Q: A tyrosine on one of the target's helices lies amid the site this nanobody covers, with two lysines beside it. The target is a RelE/StbE family mRNA interferase toxin from a Candidatus Bathyarchaeota archaeon.

Its sequence is: MWRIIITTTFKQRYKQLNGTLIERVDEATRTLTEAENPLRLGEPKKGRLRGAYGYPISRACRILYTLDWDEQTIHLLRVCAHKQVYR

The starting nanobody is: QVQLVESGGGSVQPGGSLRLSCVVSGYTLSPRFVGWFRQVPGKGLEWVSGIVTLLGITYYADSVKGRFTISQDNAKNTVYLQMNSLKPEDTAMYYCAALNKAPKYTPDYDYWGKGTQVTVSS

Backbone model:
């Protein structure tokens, strides 16, 4: 089971989500922590975000995350609008 | 099926500190959000603080922000409320409560402890 570390940005954005999105983020986080390889559940990012992955929450919202295999830790970097992250 | 047991209440002078504990047990899934409420006799419940158990995300009422810290130890199934710089107006019965939904500030939580008394007086 993976440990979770969140950034200040993730925390701030989480607090702004409506209840439906919060429910989805909580479920997604649980799914990520229980996976053998959480990177298989997300889409790899390119460019300046290379090394990060995006887990879909809704059409417009994803979790941006990275893994630390040595510490068995998932870093949740932000939760944000899909368009801004991909484009 | 979830049971909550508070402890750590007591009497202190103004400016003092106390740490409340809420031990969570039961046969169901761990609660998603654990909150602290307080009540002065003859008044309604006031939401104080809460924590999203999986993510460790914390919330505070404006009246306690900067003085109280909510935290958790998942290995012990325990949520803590560290109360610093206590004031006479913090005197109340303190309850922990558990919710299997997104965070709320209203007292319609699923499970409640019996409470622990905090008294701040000269």

How do they meet?

A: Every structure and outcome here is computed, and none is measured. Numbering is sequential along each chain and follows no antibody scheme. In the binder's CDR2 loop, Val52, Leu55 and Ile57 surround that tyrosine, target Tyr14, while Thr58 and Tyr59 meet target Lys15. Arg32 in CDR1 forms a salt bridge with target Glu23, and Ala102 and Pro103 in CDR3 rest on target Ile22.

Q: Call the best design so far the template. Would the V52Y variant bind better or worse than the starting template?

A: Far worse, by prediction. Binder Val52 sits against target Tyr14, and with tyrosine in its place the nanobody has no reliable position on the target. The ring probably needs more room than this spot offers.

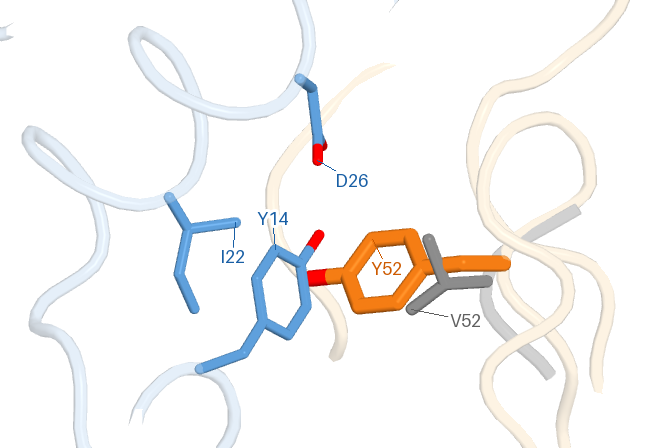
V52Y is shown near target Tyr14, Ile22 and Asp26, with the old side chain gray, the new one orange and target residues blue. Dashes in these pictures mark polar contacts in a single prediction; the description keeps to bonds found in a majority of the models.

Q: I'm deciding whether to order Y105F. How does it compare?

A: Predicted binding improves, so Y105F joins the template. The replacement removes a hydroxyl from a CDR3 ring. Neither residue touches the target consistently, so the contacts don't explain the gain.

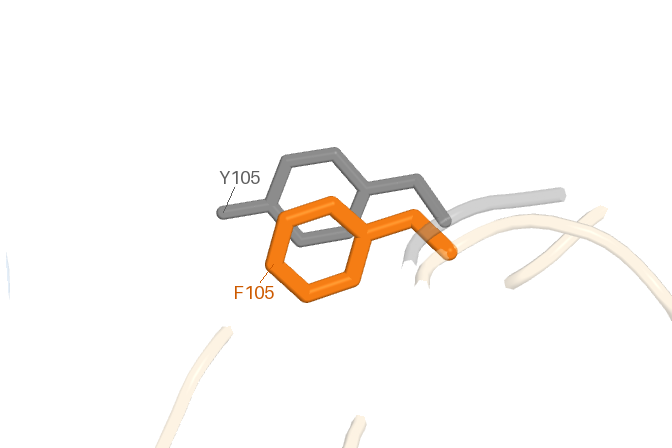
Y105F is shown with no target residue close enough to draw.

Q: Would Y59E be a step backward?

A: Yes, predicted binding worsens sharply. Binder Tyr59 lies against target Lys15, whereas the glutamate variant yields no trustworthy model of the complex. An acid can pair with lysine, but here it apparently cannot substitute for a broad ring.

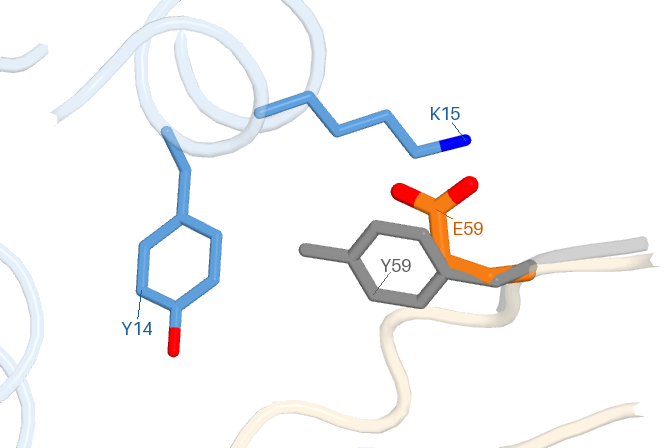
Y59E is shown beside target Tyr14 and Lys15.

Q: What verdict would you give Y59G?

A: Very unfavourable; computed binding falls a long way. Glycine removes the whole side chain that meets target Lys15, and the binder's placement becomes uncertain. This suggests that losing the ring is costly even without adding a charge.

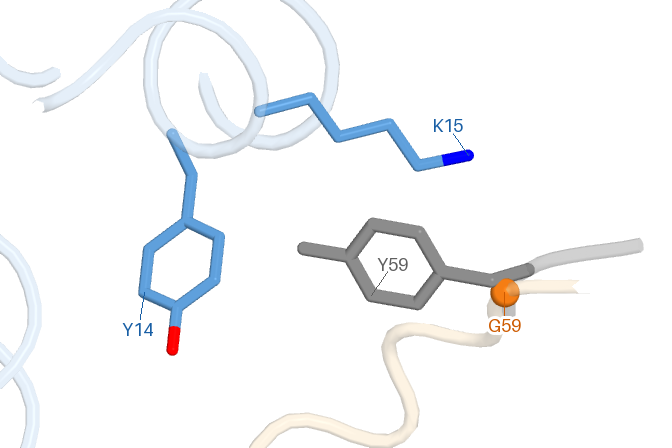
Y59G is shown beside target Tyr14 and Lys15.

Q: What does T58E do to the strength of the complex?

A: It is predicted to strengthen it, and the template takes on T58E. Binder Thr58 makes a backbone hydrogen bond to target Lys15. Glutamate keeps that bond and adds a salt bridge to target Lys11, the likely source of the gain.

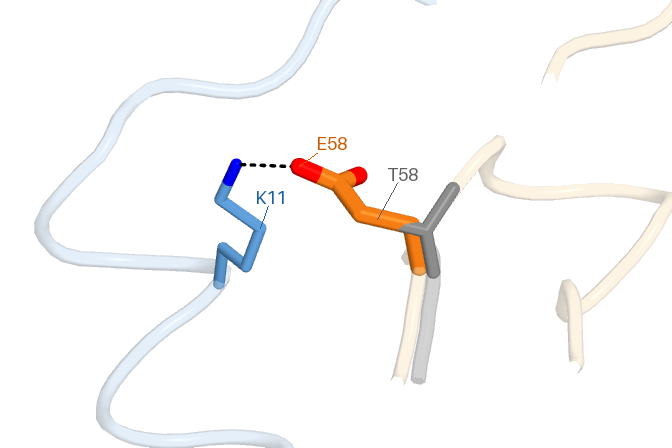
T58E is shown with target Lys11.

Q: If the binder carried I57E, would binding get stronger?

A: No, it is expected to weaken greatly. In the template, binder Ile57 nestles among target Ile6, Phe10, Lys11, Tyr14 and Lys15. With glutamate, no dependable bound arrangement emerges. Despite the lysines, this looks like a greasy hollow where burying a charge is expensive.

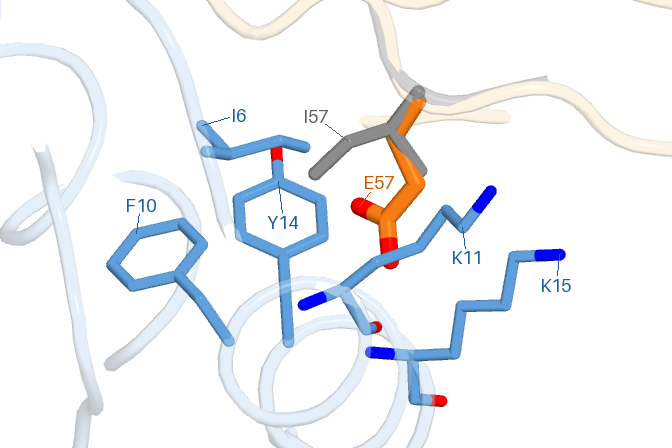
I57E, laid onto the earlier design's pose, is shown among target Ile6, Phe10, Lys11, Tyr14 and Lys15.

Q: Would E58G bind better or worse than the template?

A: Worse, in the prediction. Glycine retains the backbone hydrogen bond to target Lys15 but gives up the salt bridge to target Lys11. That supports the idea that the acidic side chain makes its own contribution.

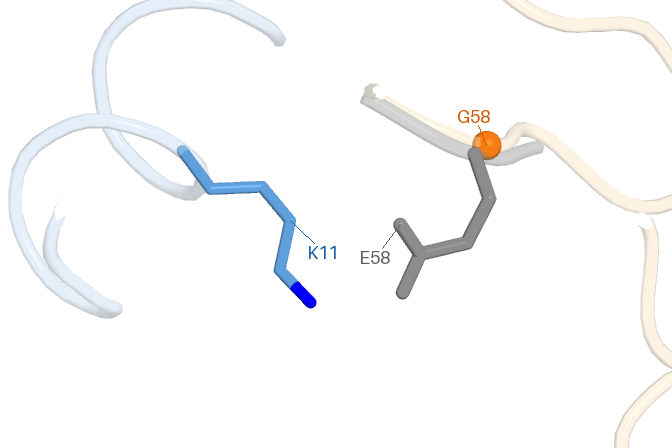
E58G is shown with target Lys11.

Q: Suppose I order Y59W. Should I expect better or worse binding?

A: Neither; it is modelled as about the same, so the template keeps Tyr59. Tryptophan preserves the contact with target Lys15 and also reaches target Tyr14. A different aromatic ring seems to do the job, though the added contact brings no evident benefit.

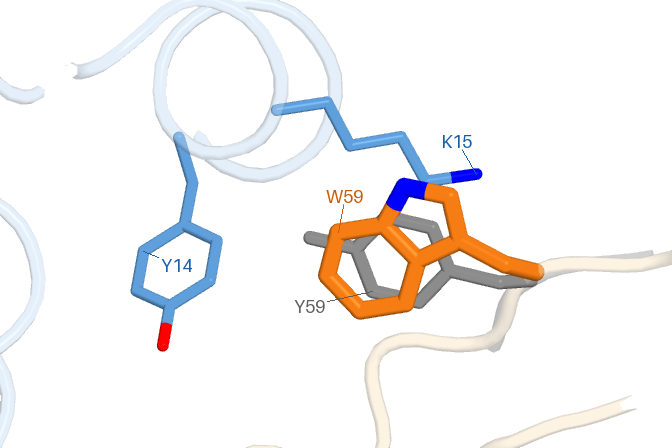
Y59W is shown beside target Tyr14 and Lys15.

Q: Would E58P set the binder back?

A: Yes, computed binding worsens. The backbone bond to target Lys15 survives, but the salt bridge to target Lys11 goes. Binder Arg32 picks up a salt bridge with target Glu27, which apparently fails to compensate.

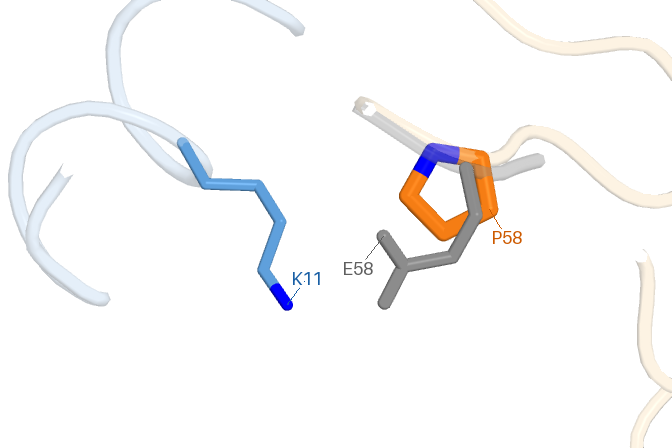
E58P is shown with target Lys11.

Q: What is the verdict on Y59E now that the template carries Glu58?

A: Strongly unfavourable; predicted binding drops steeply. Unlike the tyrosine resting on target Lys15, Glu59 holds no lasting contact with the target. The salt bridges from binder Arg32 to target Glu23 and from binder Glu58 to target Lys11 also vanish, so the ring may help seat the wider interface.

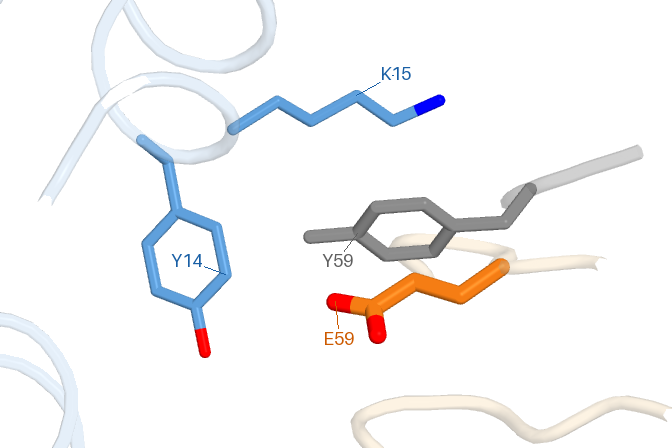
Y59E is shown beside target Tyr14 and Lys15.

Q: How does L55Y affect the strength of the complex?

A: It strengthens the modelled complex, and L55Y enters the template. Binder Leu55 touches target Phe10, Tyr14 and Thr29. Tyrosine keeps these, extends to target Ile6, Asp26 and Leu76, and forms hydrogen bonds with Asp26 and Thr29. A ring with a polar tip seems well matched to a hydrophobic pocket with a polar edge. Next door, binder Leu54 gains target Ile4 and Asp26 and leaves target Arg30.

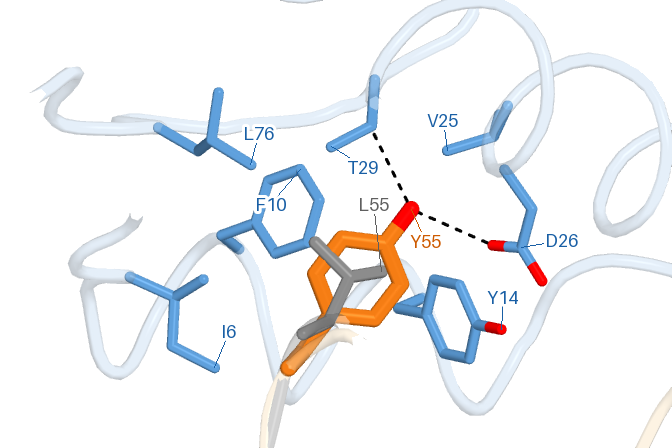
L55Y is shown among target Ile6, Phe10, Tyr14, Val25, Asp26, Thr29 and Leu76.

Q: With P103G, would binding get stronger?

A: No, it is predicted to weaken instead. Binder Pro103 only grazes target Ile22, and glycine makes no persistent contact, while binder Leu54 regains target Arg30. So faint a contact hardly explains the loss; proline's rigidity may help hold CDR3 in shape.

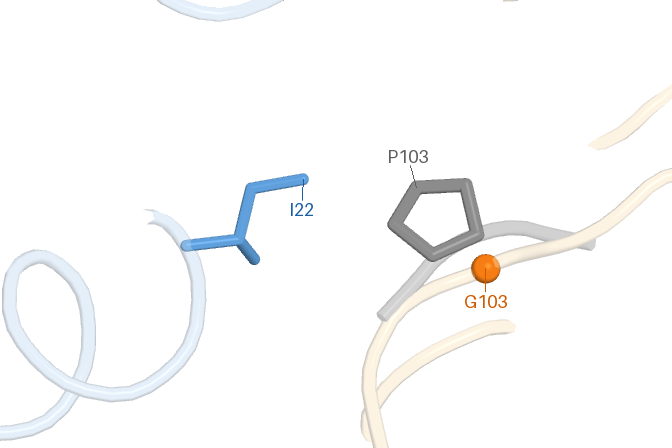
P103G is shown with target Ile22.

Q: Does the T106S variant bind better or worse than the template?

A: Neither; the prediction is about the same, and Thr106 stays. Neither threonine nor serine at this CDR3 position engages the target steadily, which fits a lost methyl group mattering little.

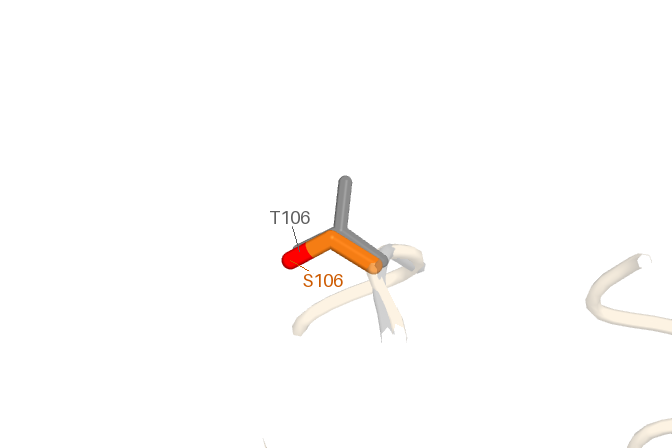
T106S is shown with no target residue close enough to draw.

Q: I'm weighing an order for Y55N. Better or worse?

A: Worse; expected binding drops. Asparagine merely brushes target Ile6, Phe10, Tyr14 and Asp26, and lacks tyrosine's hydrogen bonds to target Asp26 and Thr29. Binder Leu54 again picks up target Arg30. Asparagine is polar, but probably too short to fill the pocket or make those bonds.

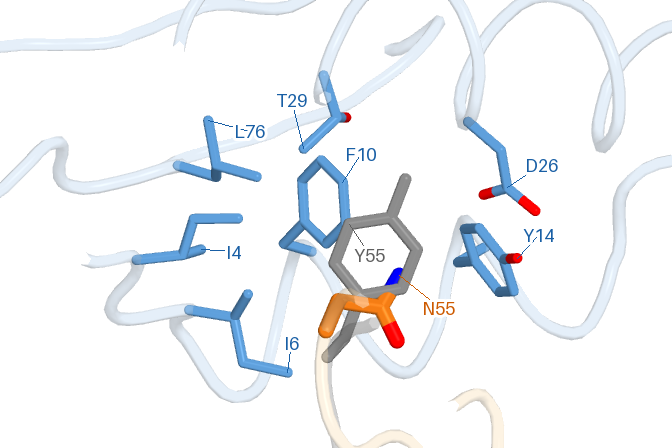
Y55N is shown among target Ile4, Ile6, Phe10, Tyr14, Asp26, Thr29 and Leu76.

Q: Would V52I be a step backward?

A: Yes, modelled binding worsens. Both side chains lean on target Tyr14, so the contacts alone give no reason. Taken with V52Y, the result suggests a tight space where even one extra carbon is unwelcome.

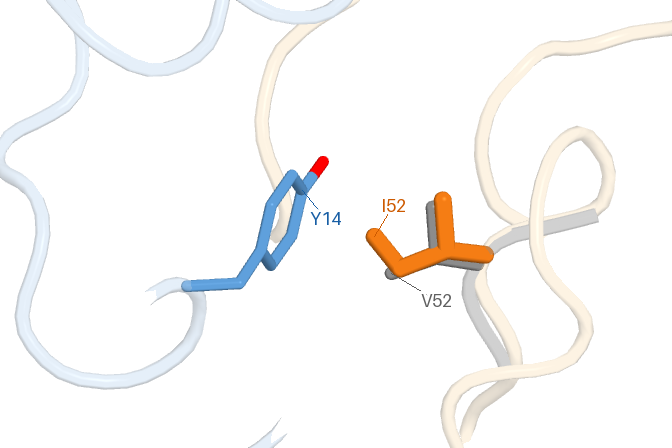
V52I is shown with target Tyr14.

Q: How would you judge A102V?

A: Neutral; predicted binding is flat, and the template retains Ala102. Alanine touches target Ile22, and valine adds target Gly19 and Glu23. As with Y59W, touching more of the target need not improve the prediction.

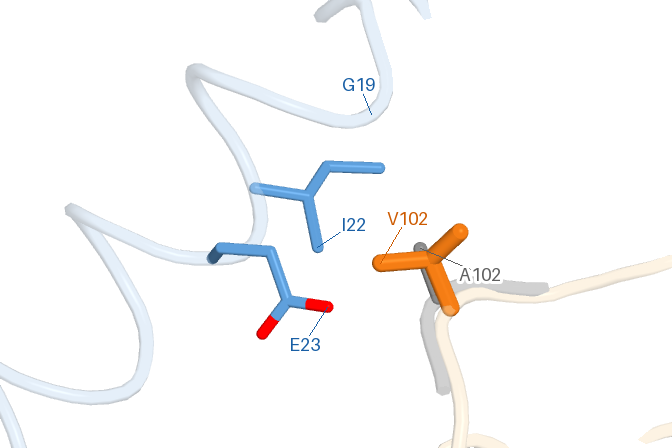
A102V is shown beside target Gly19, Ile22 and Glu23.

Q: What does E58Y do to the complex?

A: It is computed to weaken it. Tyrosine keeps the backbone bond to target Lys15 and trades the salt bridge with target Lys11 for a hydrogen bond. A neutral partner seems to suit that lysine less well than a charged one.

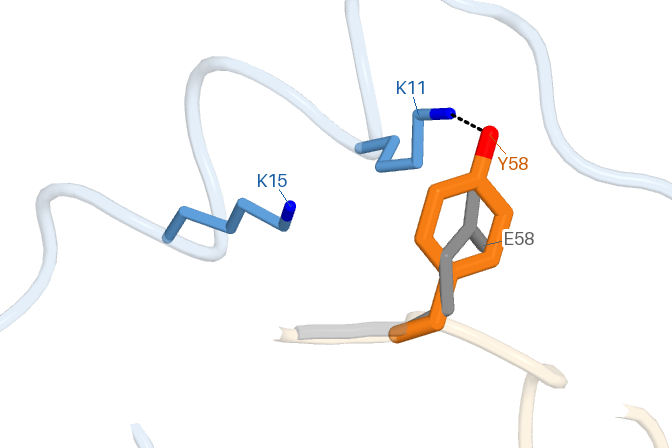
E58Y is shown with target Lys11 and Lys15.

Q: If the binder carried E58D, would it bind more strongly?

A: No, predicted binding stays about the same, so Glu58 remains. Aspartate preserves both the salt bridge to target Lys11 and the backbone bond to target Lys15. Across the replacements here, negative charge appears to matter more than length.

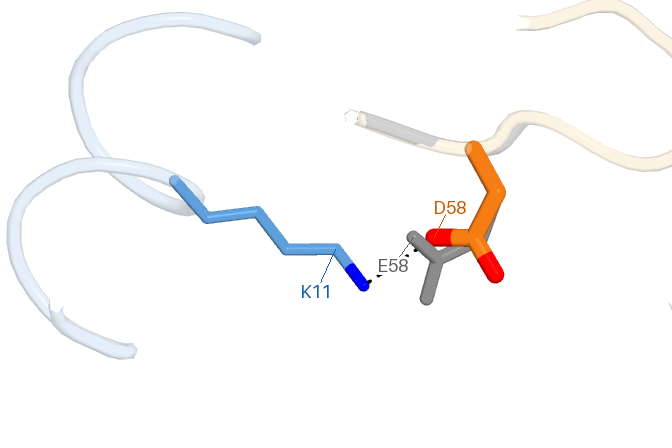
E58D is shown with target Lys11.

Q: Would L54D bind better or worse than the template?

A: Worse, by prediction. Binder Leu54 lies across target Ile4, Asp26 and Thr29. Aspartate forms a salt bridge with target Arg30, but gives up that packing and brings its charge close to target Asp26. Repulsion and lost packing probably outweigh the new pairing.

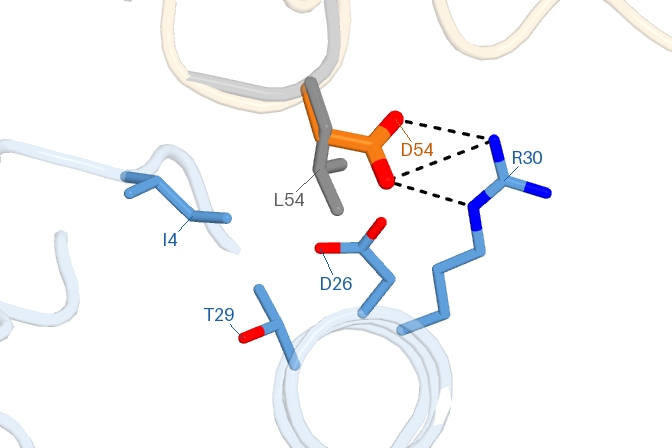
L54D is shown among target Ile4, Asp26, Thr29 and Arg30.

Q: Which design comes out best overall?

A: The template carrying L55Y, T58E and Y105F. It is predicted to bind far better than the starting nanobody, and its interface is modelled with confidence.

Its sequence is: QVQLVESGGGSVQPGGSLRLSCVVSGYTLSPRFVGWFRQVPGKGLEWVSGIVTLYGIEYYADSVKGRFTISQDNAKNTVYLQMNSLKPEDTAMYYCAALNKAPKFTPDYDYWGKGTQVTVSS

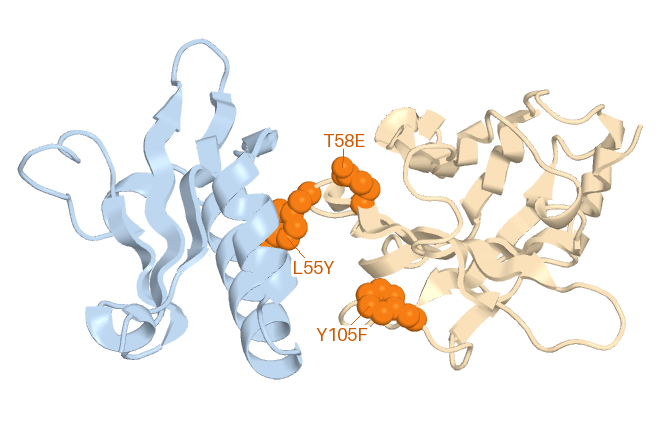
The whole final complex is shown with the target pale blue, the binder pale orange and the side chains changed by L55Y, T58E and Y105F as orange spheres.

Q: What does this target want from a binder?

A: The predictions favour a CDR2 that fits closely around target Tyr14. That means a compact valine at binder position 52, hydrophobic side chains at 54 and 57, and an aromatic ring at 59, tyrosine or tryptophan, against target Lys15. At 55 they favour tyrosine, which fills the pocket by target Phe10 and hydrogen bonds to target Asp26 and Thr29. At 58, either acid serves to pair with target Lys11.

Outside that loop, binder Arg32 pairs with target Glu23 and Asp26 while lying near the like charge of target Arg30, though no variant tests it. In the binder's CDR3, the predictions prefer Pro103 and Phe105 for reasons the contacts leave open, and tolerate valine at 102 and serine at 106.

They disfavour extra bulk at binder position 52, acids at 54, 57 or 59, a short polar side chain at 55, an uncharged residue at 58, and glycine at 59 or 103. A nearby lysine or arginine on the target is not reason enough to add an acid: here the predictions reward one only where it adds a salt bridge without sacrificing packing.